Side-chain replacements in a minibinder against a bacterial FMN reductase-like protein

The binder covered a patch of helices and loops on a bacterial NADPH-dependent FMN reductase-like domain-containing protein, where charged side chains surround a few hydrophobic ones. All structures and binding effects described here were computed, and none was measured.

Target sequence: MSEKILLIFGSPRKNGNTSIVTKWFIEGAESNGATVEVVNANTLKNKVPGCSACMGCQKSDKRECVIDDEVAAVIKRIPEFDALVIATPIYFFGPSAQVKIVMDRMFALDKFNIETGEHLTDKNRAAKAKMVLIATAGGGLDTGLNLLDTTFKMVSDFTGICYESLLVPFCGFNPNSVMQKKDIREKAILFGQNIAASR

Starting binder, 85 residues: QSPLEEMVEEMKELAEEVKEAVDEDDDYELNAVYEDMASLIMQAKTALKDDDASDYEKSTLYKDMEEEIEEAKEVLEEYRRRKNQ

In silico complex, binder last:
């Protein structure tokens, strides 16, 4: 089946290692019939640096962020896709700030009782989608990759969104070192094909 | 000469111009476009030497290099405009 994939590209380096791995993923996905829409998180015009905790999204049944900017527009569209891909380098043991700005506002896709904190729905608005992480790190798996992978697993458990990841350690500081890693190229292409093939 | 090989030569020429400007004035935006061009040139040279590189990968590199040339020219033109004030 033809899958629709939304990819949030969160590296400040548009032509570095994260970009290279992401392009291999896209090649694999498109070769298997998927369409991939790329959103560069670095260029999204936001009115706030992240979620403002205003709870505006929780006061209506639409489950949409009420802060009217390009980040909210992207979040609103997530349920239209079969897969959401987050592509990020590891910076200081976590995702890039640019990715985190988008991730924070995904809170709007859930519904809570504001007074009690009770989670009011069994499913996030994006629960039919698959959540996918592509993460690169200069160091080993223990320099943030495993932590971010664990974070996404917890998000998956909480939201009911299925989750898969590609973790790429040992990129160092050279922005194109993955060009020499044929095993990573093959894995990224195959990963894209597999995500495109699910259902 | 393939389109990607022609693009590499075009980008190398522009990168030399930008490098000269970087040497005159260590401007942040000039450094950024120089580094992006250097990365794309290396990726393209690797793809051209590697029999495993797909036509898709080469066409994607070509498109990215076209966009970067356009951006780098704008940054360089803005730098030269400021310099001439």
């Amino acid at each position: 089946m033809s899958e629709k994939i939304l990819l949030i590209f969160g590296s400040p380096r548009k032509n570095g290692n994260t970009s290279i791995v992401t392009k291999w993923f896209i090649e694999g996905a498109e070769s298997n019939g998927a369409t991939v829409e790329v959103v560069n998180a670095n260029t999204l015009k936001n009115k706030v640096p992240g979620c403002s905790a205003c709870m505006g999204c929780q006061k209506s049944d639409k489950r949409e962020c009420v802060i009217d900017d390009e980040v909210a527009a992207v979040i609103k569209r997530i349920p239209e896709f079969d897969a959401l891909v987050i592509a990020t380098p590891i910076y200081f043991f976590g995702p890039s700030a640019q990715v985190k700005i988008v991730m924070d506002r995904m809170f709007a896709l859930d519904k809570f009782n504001i007074e009690t904190g009770e989670h009011l729905t069994d499913k996030n608005r994006a629960a039919k989608a698959k959540m996918v992480l592509i993460a690169t790190a200069g160091g080993g798996l223990d320099t943030g990759l495993n932590l971010l992978d664990t974070t996404f697993k917890m998000v998956s458990d909480f939201t009911g969104i299925c989750y898969e990841s590609l973790l790429v350690p040992f990129c160092g500081f050279n922005p194109n070192s993955v060009m020499q890693k044929k095993d990573i190229r093959e894995k990224a292409i195959l990963f894209g094909q597999n995500i495109a093939a699910s259902r | 000469q393939s389109p990607l090989e022609e693009m590499v030569e075009e980008m190398k020429e522009l990168a030399e111009e930008v490098k000269e400007a970087v040497d005159e004035d260590d401007d942040y935006e000039l450094n950024a476009v120089y580094e992006d061009m250097a990365s794309l040139i290396m990726q393209a040279k690797t793809a051209l030497k590697d029999d495993d590189a797909s036509d898709y990968e080469k066409s994607t590199l070509y498109k990215d290099m076209e966009e970067e040339i356009e951006e780098a020219k704008e940054v360089l033109e803005e730098y030269r405009r400021r310099k001439n004030q």

The binder's helix 2 lay against the target's loop residues Lys14, Asn15 and Asn176 and reached Ile20 and Met179. Helix 3 ran along the target helix bearing Lys23, Trp24, Glu27 and Glu30, and the loop between these binder helices faced the target's Lys182 and Arg185. Below, replaced residues always belong to the binder and their contact partners to the target. Each mutant was built from, and compared with, the best design so far.

Mutant 1. Tyr28→His + Ser39→Asp changed helix 2, where Tyr28 had no steady target contact and Ser39 hydrogen-bonded to the backbone of Asn15. The mutant ranked better, and both replacements were kept. Asp39 rested against Asn15 and formed a salt bridge with Arg13, while the binder's Asp36 gained one with Lys14. An added acid plausibly suited this basic loop, although an indirect contribution from His28 could not be excluded.

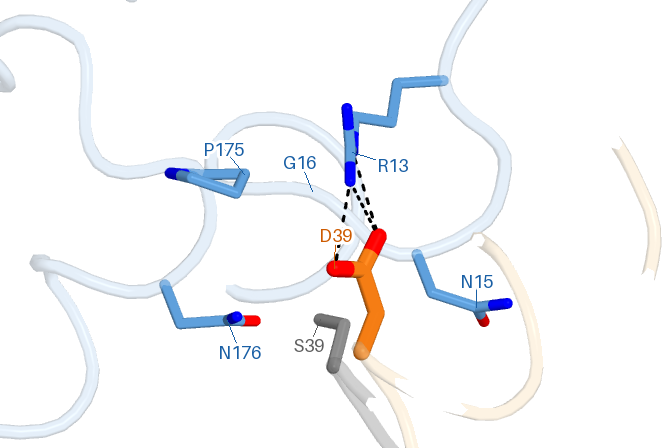
Ser39→Asp near the target's Arg13 and Asn15, with the old side chain in gray, the new one in orange and target residues in blue. Dashes in these pictures mark polar contacts in a single prediction; the text goes by what most predictions agree on, which may be fewer bonds.

Mutant 2. Glu57→Phe + Asn84→Ala altered helix 3. Glu57 had hydrogen-bonded to Trp24 and paired with Arg185, but lay near the like-charged Glu27; Asn84 had no steady partner. Computed binding fell sharply, and the pair was dropped. No reliable binding pose emerged. Losing the glutamate's polar bonds may have mattered, but the two replacements could not be judged separately.

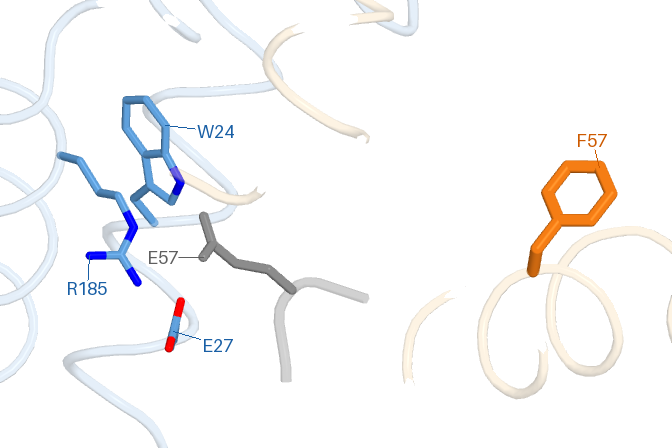
Glu57→Phe, overlaid on the earlier design's pose, with the target's Trp24, Glu27 and Arg185.

Mutant 3. Gln43→Asn + Glu71→Asp shortened two side chains. Gln43, in helix 2, had hydrogen-bonded to the Asn15 backbone and Asn176 and touched Ile20 and Met179. Glu71, in helix 3, had a salt bridge with Lys14. The pair was predicted to improve binding and was carried forward. Asn43 kept those hydrogen bonds and the Met179 contact, whereas Asp71 only grazed Lys14. The binder's Asp50 gained a salt bridge with Arg185, so the shorter side chains may have let the binder settle more favorably.

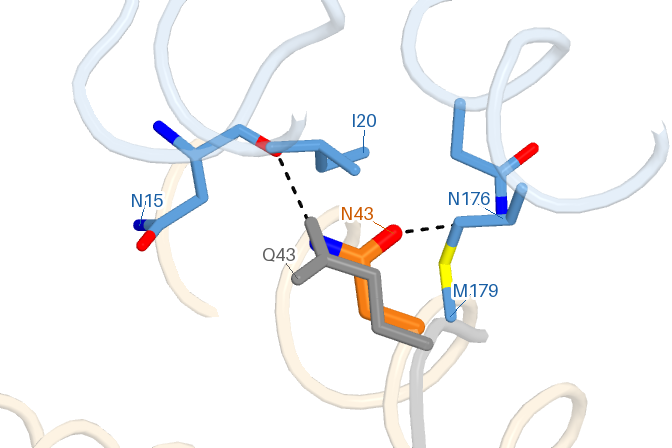
Gln43→Asn among the target's Asn15, Ile20, Asn176 and Met179.

Mutant 4. Leu40→Asp + Tyr56→Thr replaced a helix 2 leucine lying against Asn15 and a helix 3 tyrosine that leaned on Glu27 and hydrogen-bonded to Glu30. The mutant ranked far worse and was discarded. Its placement on the target was uncertain. Threonine was probably too short to do the tyrosine's work, and Asp40 may have added an unwelcome charge beside the binder's Asp36 and Asp39.

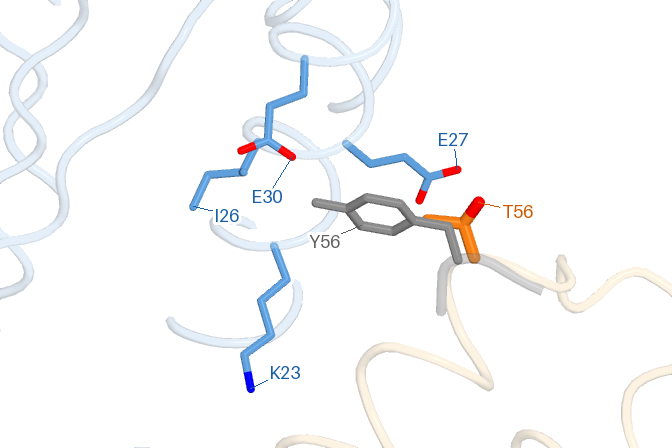
Tyr56→Thr beside the target's Lys23, Ile26, Glu27 and Glu30.

Mutant 5. In Met42→Leu + Ala53→Glu, the helix 2 methionine had rested on Asn176, and the loop alanine had only brushed Arg185. This was expected to be a much weaker binder and was not kept. The model gave no dependable pose, and the earlier contacts did not explain the loss, since a glutamate near an arginine would ordinarily look attractive.

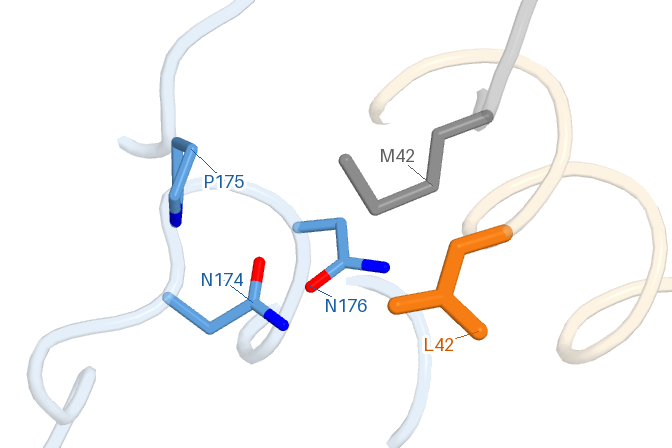
Met42→Leu next to the target's Asn174, Pro175 and Asn176.

Mutant 6. Asp39→Met + Asp64→Glu changed two salt-bridging residues, Asp39 of helix 2 paired with Arg13 and Asp64 of helix 3 with Lys23. Computed binding went down steeply, so both aspartates stayed. The complex could not be modelled with confidence. Methionine cannot pair with arginine, and glutamate, though still acidic, may have been too long for its site.

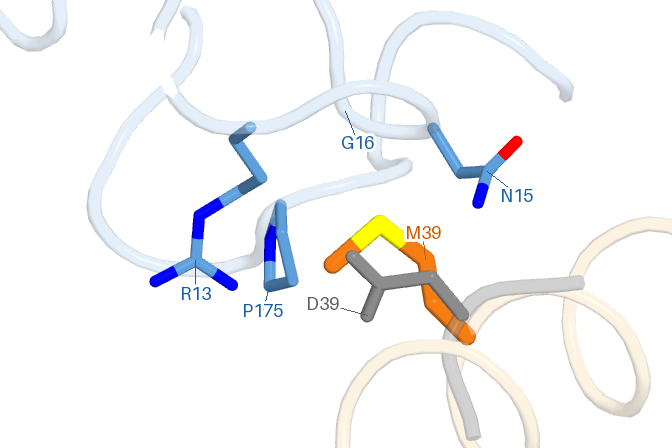
Asp39→Met by the target's Arg13, Asn15, Gly16 and Pro175.

Mutant 7. Leu40→Ala + Glu57→Phe trimmed the leucine on Asn15 and again replaced the glutamate that contacted Trp24 and Arg185 near Glu27. The mutant ranked better and became the best design so far. Ala40 made little contact with Asn15, while Phe57 nestled against Ile20, Lys23, Trp24 and Met179. The binder's Asp52 gained a salt bridge with Arg185. The ring probably filled a hydrophobic patch while removing repulsion from Glu27. Yet the same replacement had fared badly in mutant 2, so its value seemed to depend on context, perhaps on the smaller residues now at binder positions 40 and 43.

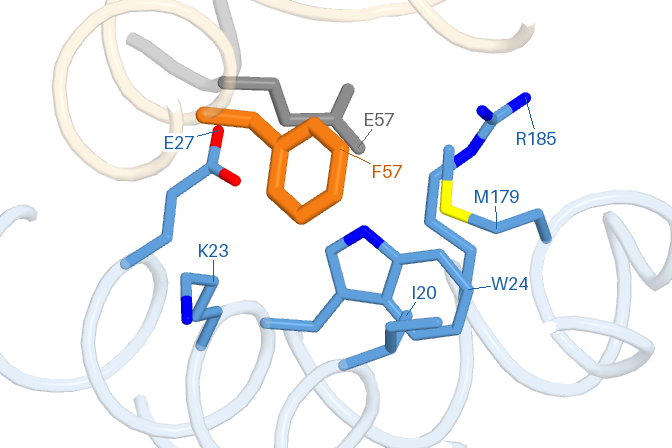
Glu57→Phe among the target's Ile20, Lys23, Trp24, Glu27, Met179 and Arg185.

Mutant 8. Asp36→Ala + Asn43→Glu altered helix 2. Asp36 had touched Lys14 and bonded to Asn15 through its own backbone; Asn43 had touched Ile20 and hydrogen-bonded to the Asn15 backbone and Asn176. The pair was predicted to impair binding severely and was rejected. Ala36 scarcely reached Asn15. Glu43 touched Asn15, Ile20, Asn176 and Met179 but hydrogen-bonded to the Gly16 backbone instead. Losing the amide's bonds, enclosing a charge or removing the acid near Lys14 could each have contributed.

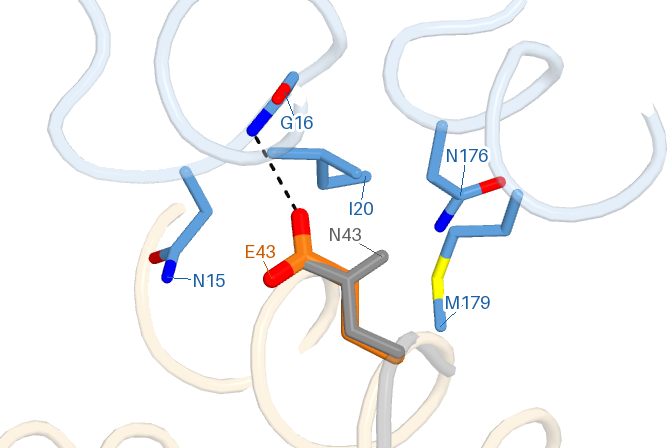
Asn43→Glu with the target's Asn15, Gly16, Ile20, Asn176 and Met179.

Mutant 9. Asp36→Ile + Asp64→His exchanged the aspartate beside Lys14 and Asn15 and the one paired with Lys23. The result ranked far worse and was set aside. No trustworthy pose was found. Both replacements removed negative charge facing a lysine, which probably reduced the attraction between the proteins.

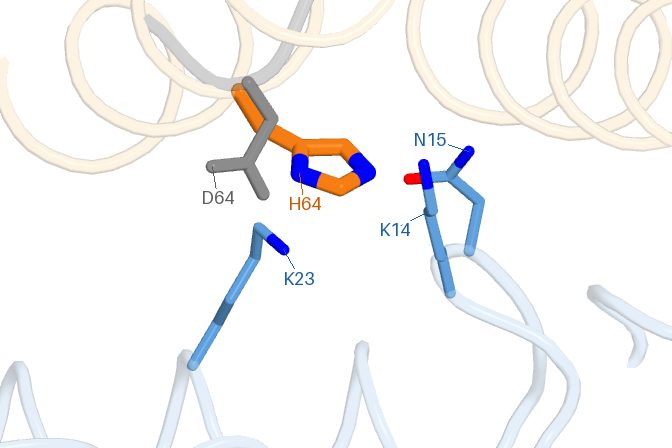
Asp64→His, overlaid on the earlier design's pose, with the target's Lys14, Asn15 and Lys23.

Mutant 10. Ala47→Leu + Ser54→Tyr enlarged a helix 2 alanine in slight contact with Met179 and a loop serine hydrogen-bonded to Glu27. A much weaker binder was predicted, and neither replacement was retained. The binding mode was unresolved. Either site may have lacked room, and tyrosine was unlikely to reproduce the serine's short-reaching hydrogen bond.

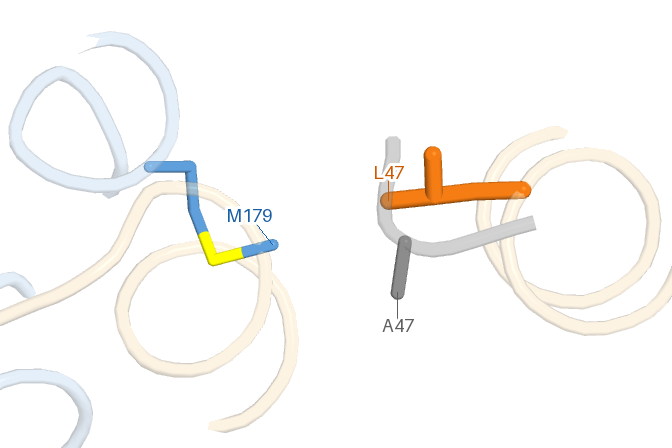
Ala47→Leu, overlaid on the earlier design's pose, near the target's Met179.

Mutant 11. Thr46→Ile + Ile69→Leu changed a helix 2 threonine lying on Met179 and a helix 3 isoleucine without steady target contact. Computed binding was essentially unchanged, so the best design so far stood. Ile46 still lay on Met179, and small contact gains along helix 2 came with the loss of the binder's Asp52 bridge to Arg185. Either branched side chain apparently sufficed at position 46.

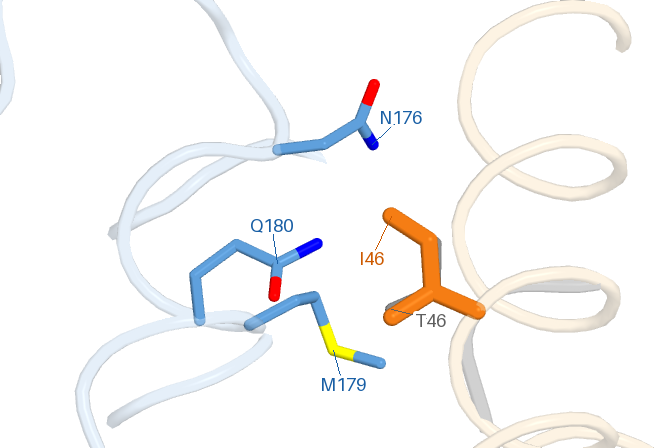
Thr46→Ile beside the target's Asn176, Met179 and Gln180.

Mutant 12. Ala40→Met + Asp52→Pro replaced the alanine grazing Asn15 and the loop aspartate that bridged Lys182 and Arg185. Predicted binding dropped heavily, and the mutant was abandoned. It had no convincing pose. Proline removed the charge and may have distorted the loop, while methionine restored bulk at position 40.

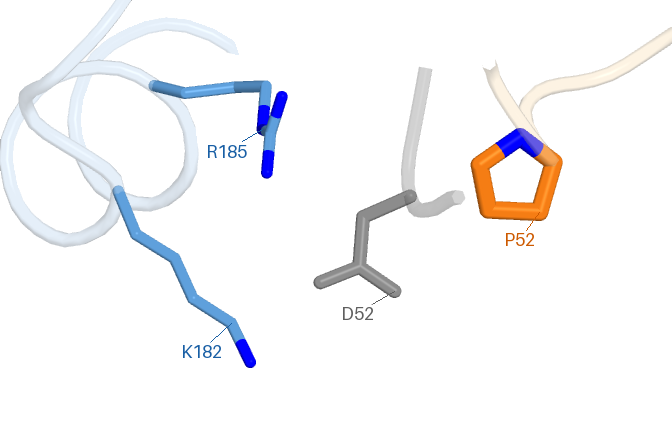
Asp52→Pro, overlaid on the earlier design's pose, with the target's Lys182 and Arg185.

Mutant 13. Lys12→Glu + Thr60→Ser changed a helix 1 lysine with no steady target contact and a helix 3 threonine resting against Lys23. This was expected to be a stronger binder, and both replacements were adopted. Ser60 hydrogen-bonded to Lys23, and the binder's Glu68 traded its Lys14 salt bridge for a hydrogen bond to Asn15. The serine's bond may have helped, but so might the more negative overall charge from Glu12, which itself stayed off the interface.

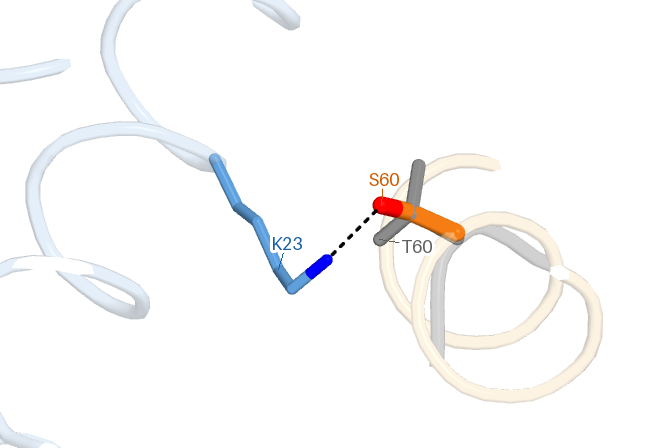
Thr60→Ser next to the target's Lys23.

Mutant 14. Tyr56→Ser + Phe57→Arg replaced adjacent rings in helix 3. Tyr56 had covered Ile26 and Glu27 and hydrogen-bonded to Glu30, while Phe57 had lain against Ile20, Lys23, Trp24 and Met179. The mutant ranked far worse and was dropped. Its pose was unreliable. Much of the packing was presumably lost, and arginine would have brought positive charge near Lys23 and Arg185.

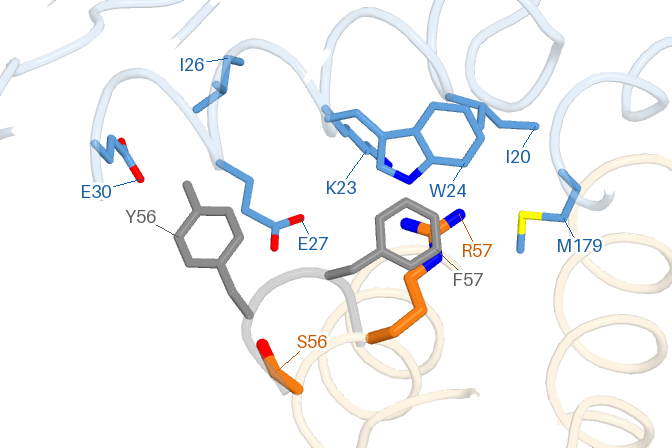
Tyr56→Ser + Phe57→Arg with the target's Ile20, Lys23, Trp24, Ile26, Glu27, Glu30 and Met179.

Mutant 15. Met42→Glu + Tyr56→His changed the methionine on Asn176 and the tyrosine contacting Ile26, Glu27 and Glu30. It ranked about the same and was not carried forward. Both new residues preserved those contacts, including the hydrogen bond to Glu30. Histidine, unlike threonine or serine, offered a ring with a hydrogen-bonding group, which may be what position 56 needed.

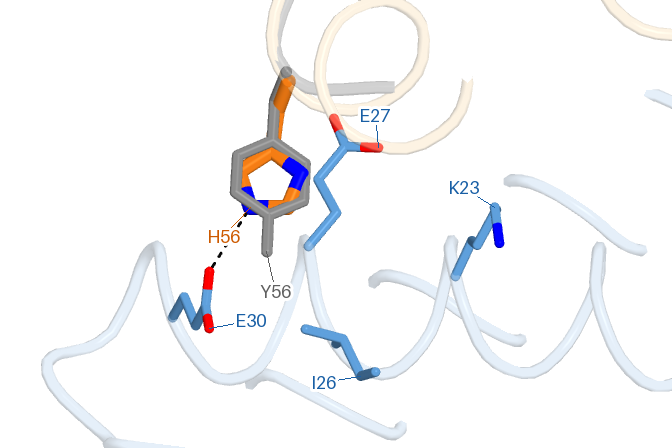
Tyr56→His beside the target's Lys23, Ile26, Glu27 and Glu30.

Mutant 16. Asn43→Tyr + Asp52→Trp put large rings in place of the asparagine bonded to Asn15 and Asn176 and the aspartate paired with Lys182 and Arg185. Computed binding went far down, and the pair was rejected. Tyr43 touched Asn15, Ile20, Pro175 and Met179 and hydrogen-bonded to the Gly16 and Pro175 backbones. Trp52 lay on Met179 and Arg185, with a backbone bond to the latter. This broader packing apparently could not make up for the original hydrogen bonds and salt bridges.

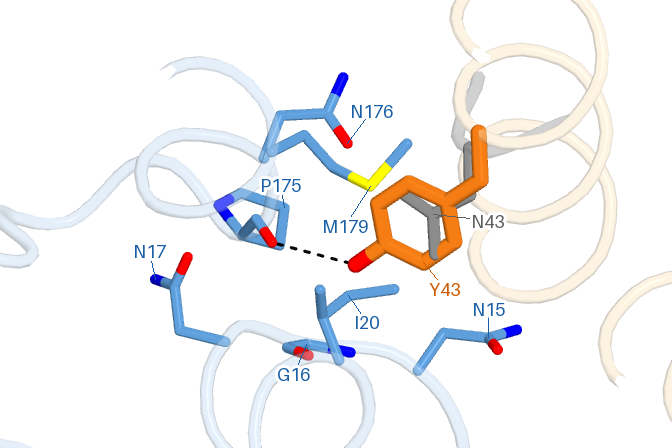
Asn43→Tyr among the target's Asn15, Gly16, Ile20, Pro175, Asn176 and Met179.

The best design overall was mutant 13, which ranked far better than the start and had a confidently predicted interface. It carried Lys12→Glu + Tyr28→His + Ser39→Asp + Leu40→Ala + Gln43→Asn + Glu57→Phe + Thr60→Ser + Glu71→Asp.

Final binder: QSPLEEMVEEMEELAEEVKEAVDEDDDHELNAVYEDMADAIMNAKTALKDDDASDYFKSSLYKDMEEEIEDAKEVLEEYRRRKNQ

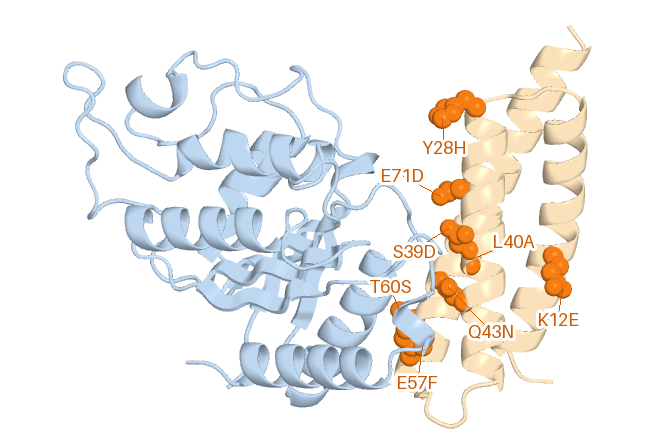
The whole final complex, with the target in pale blue, the binder in pale orange and side chains that differ from the start as orange spheres.

Because replacements came in pairs, the preferences at single positions remain inferences. The predictions favored a binder with phenylalanine at 57 on the target's Ile20, Lys23, Trp24 and Met179, accompanied by alanine at 40 and asparagine at 43, the latter hydrogen-bonded to the Asn15 backbone and Asn176. They favored a hydrogen-bonding ring, tyrosine or histidine, at 56 to reach the target's Glu30, and serines at 54 and 60 for its Glu27 and Lys23.

Around this center, they favored binder aspartates facing the target's basic residues: 36 and 71 at Lys14, 64 at Lys23, and 50 and 52 at the Lys182 and Arg185 patch. Aspartate also suited 39, although its Arg13 salt bridge was absent from the final model. Position 46 tolerated isoleucine, and 42 tolerated glutamate. The predictions argued against replacing the aspartates at 36, 39, 52 or 64, losing the ring at 56, putting arginine at 57, placing glutamate or tyrosine at 43, and adding bulk at 40 or at 47 and 54 together.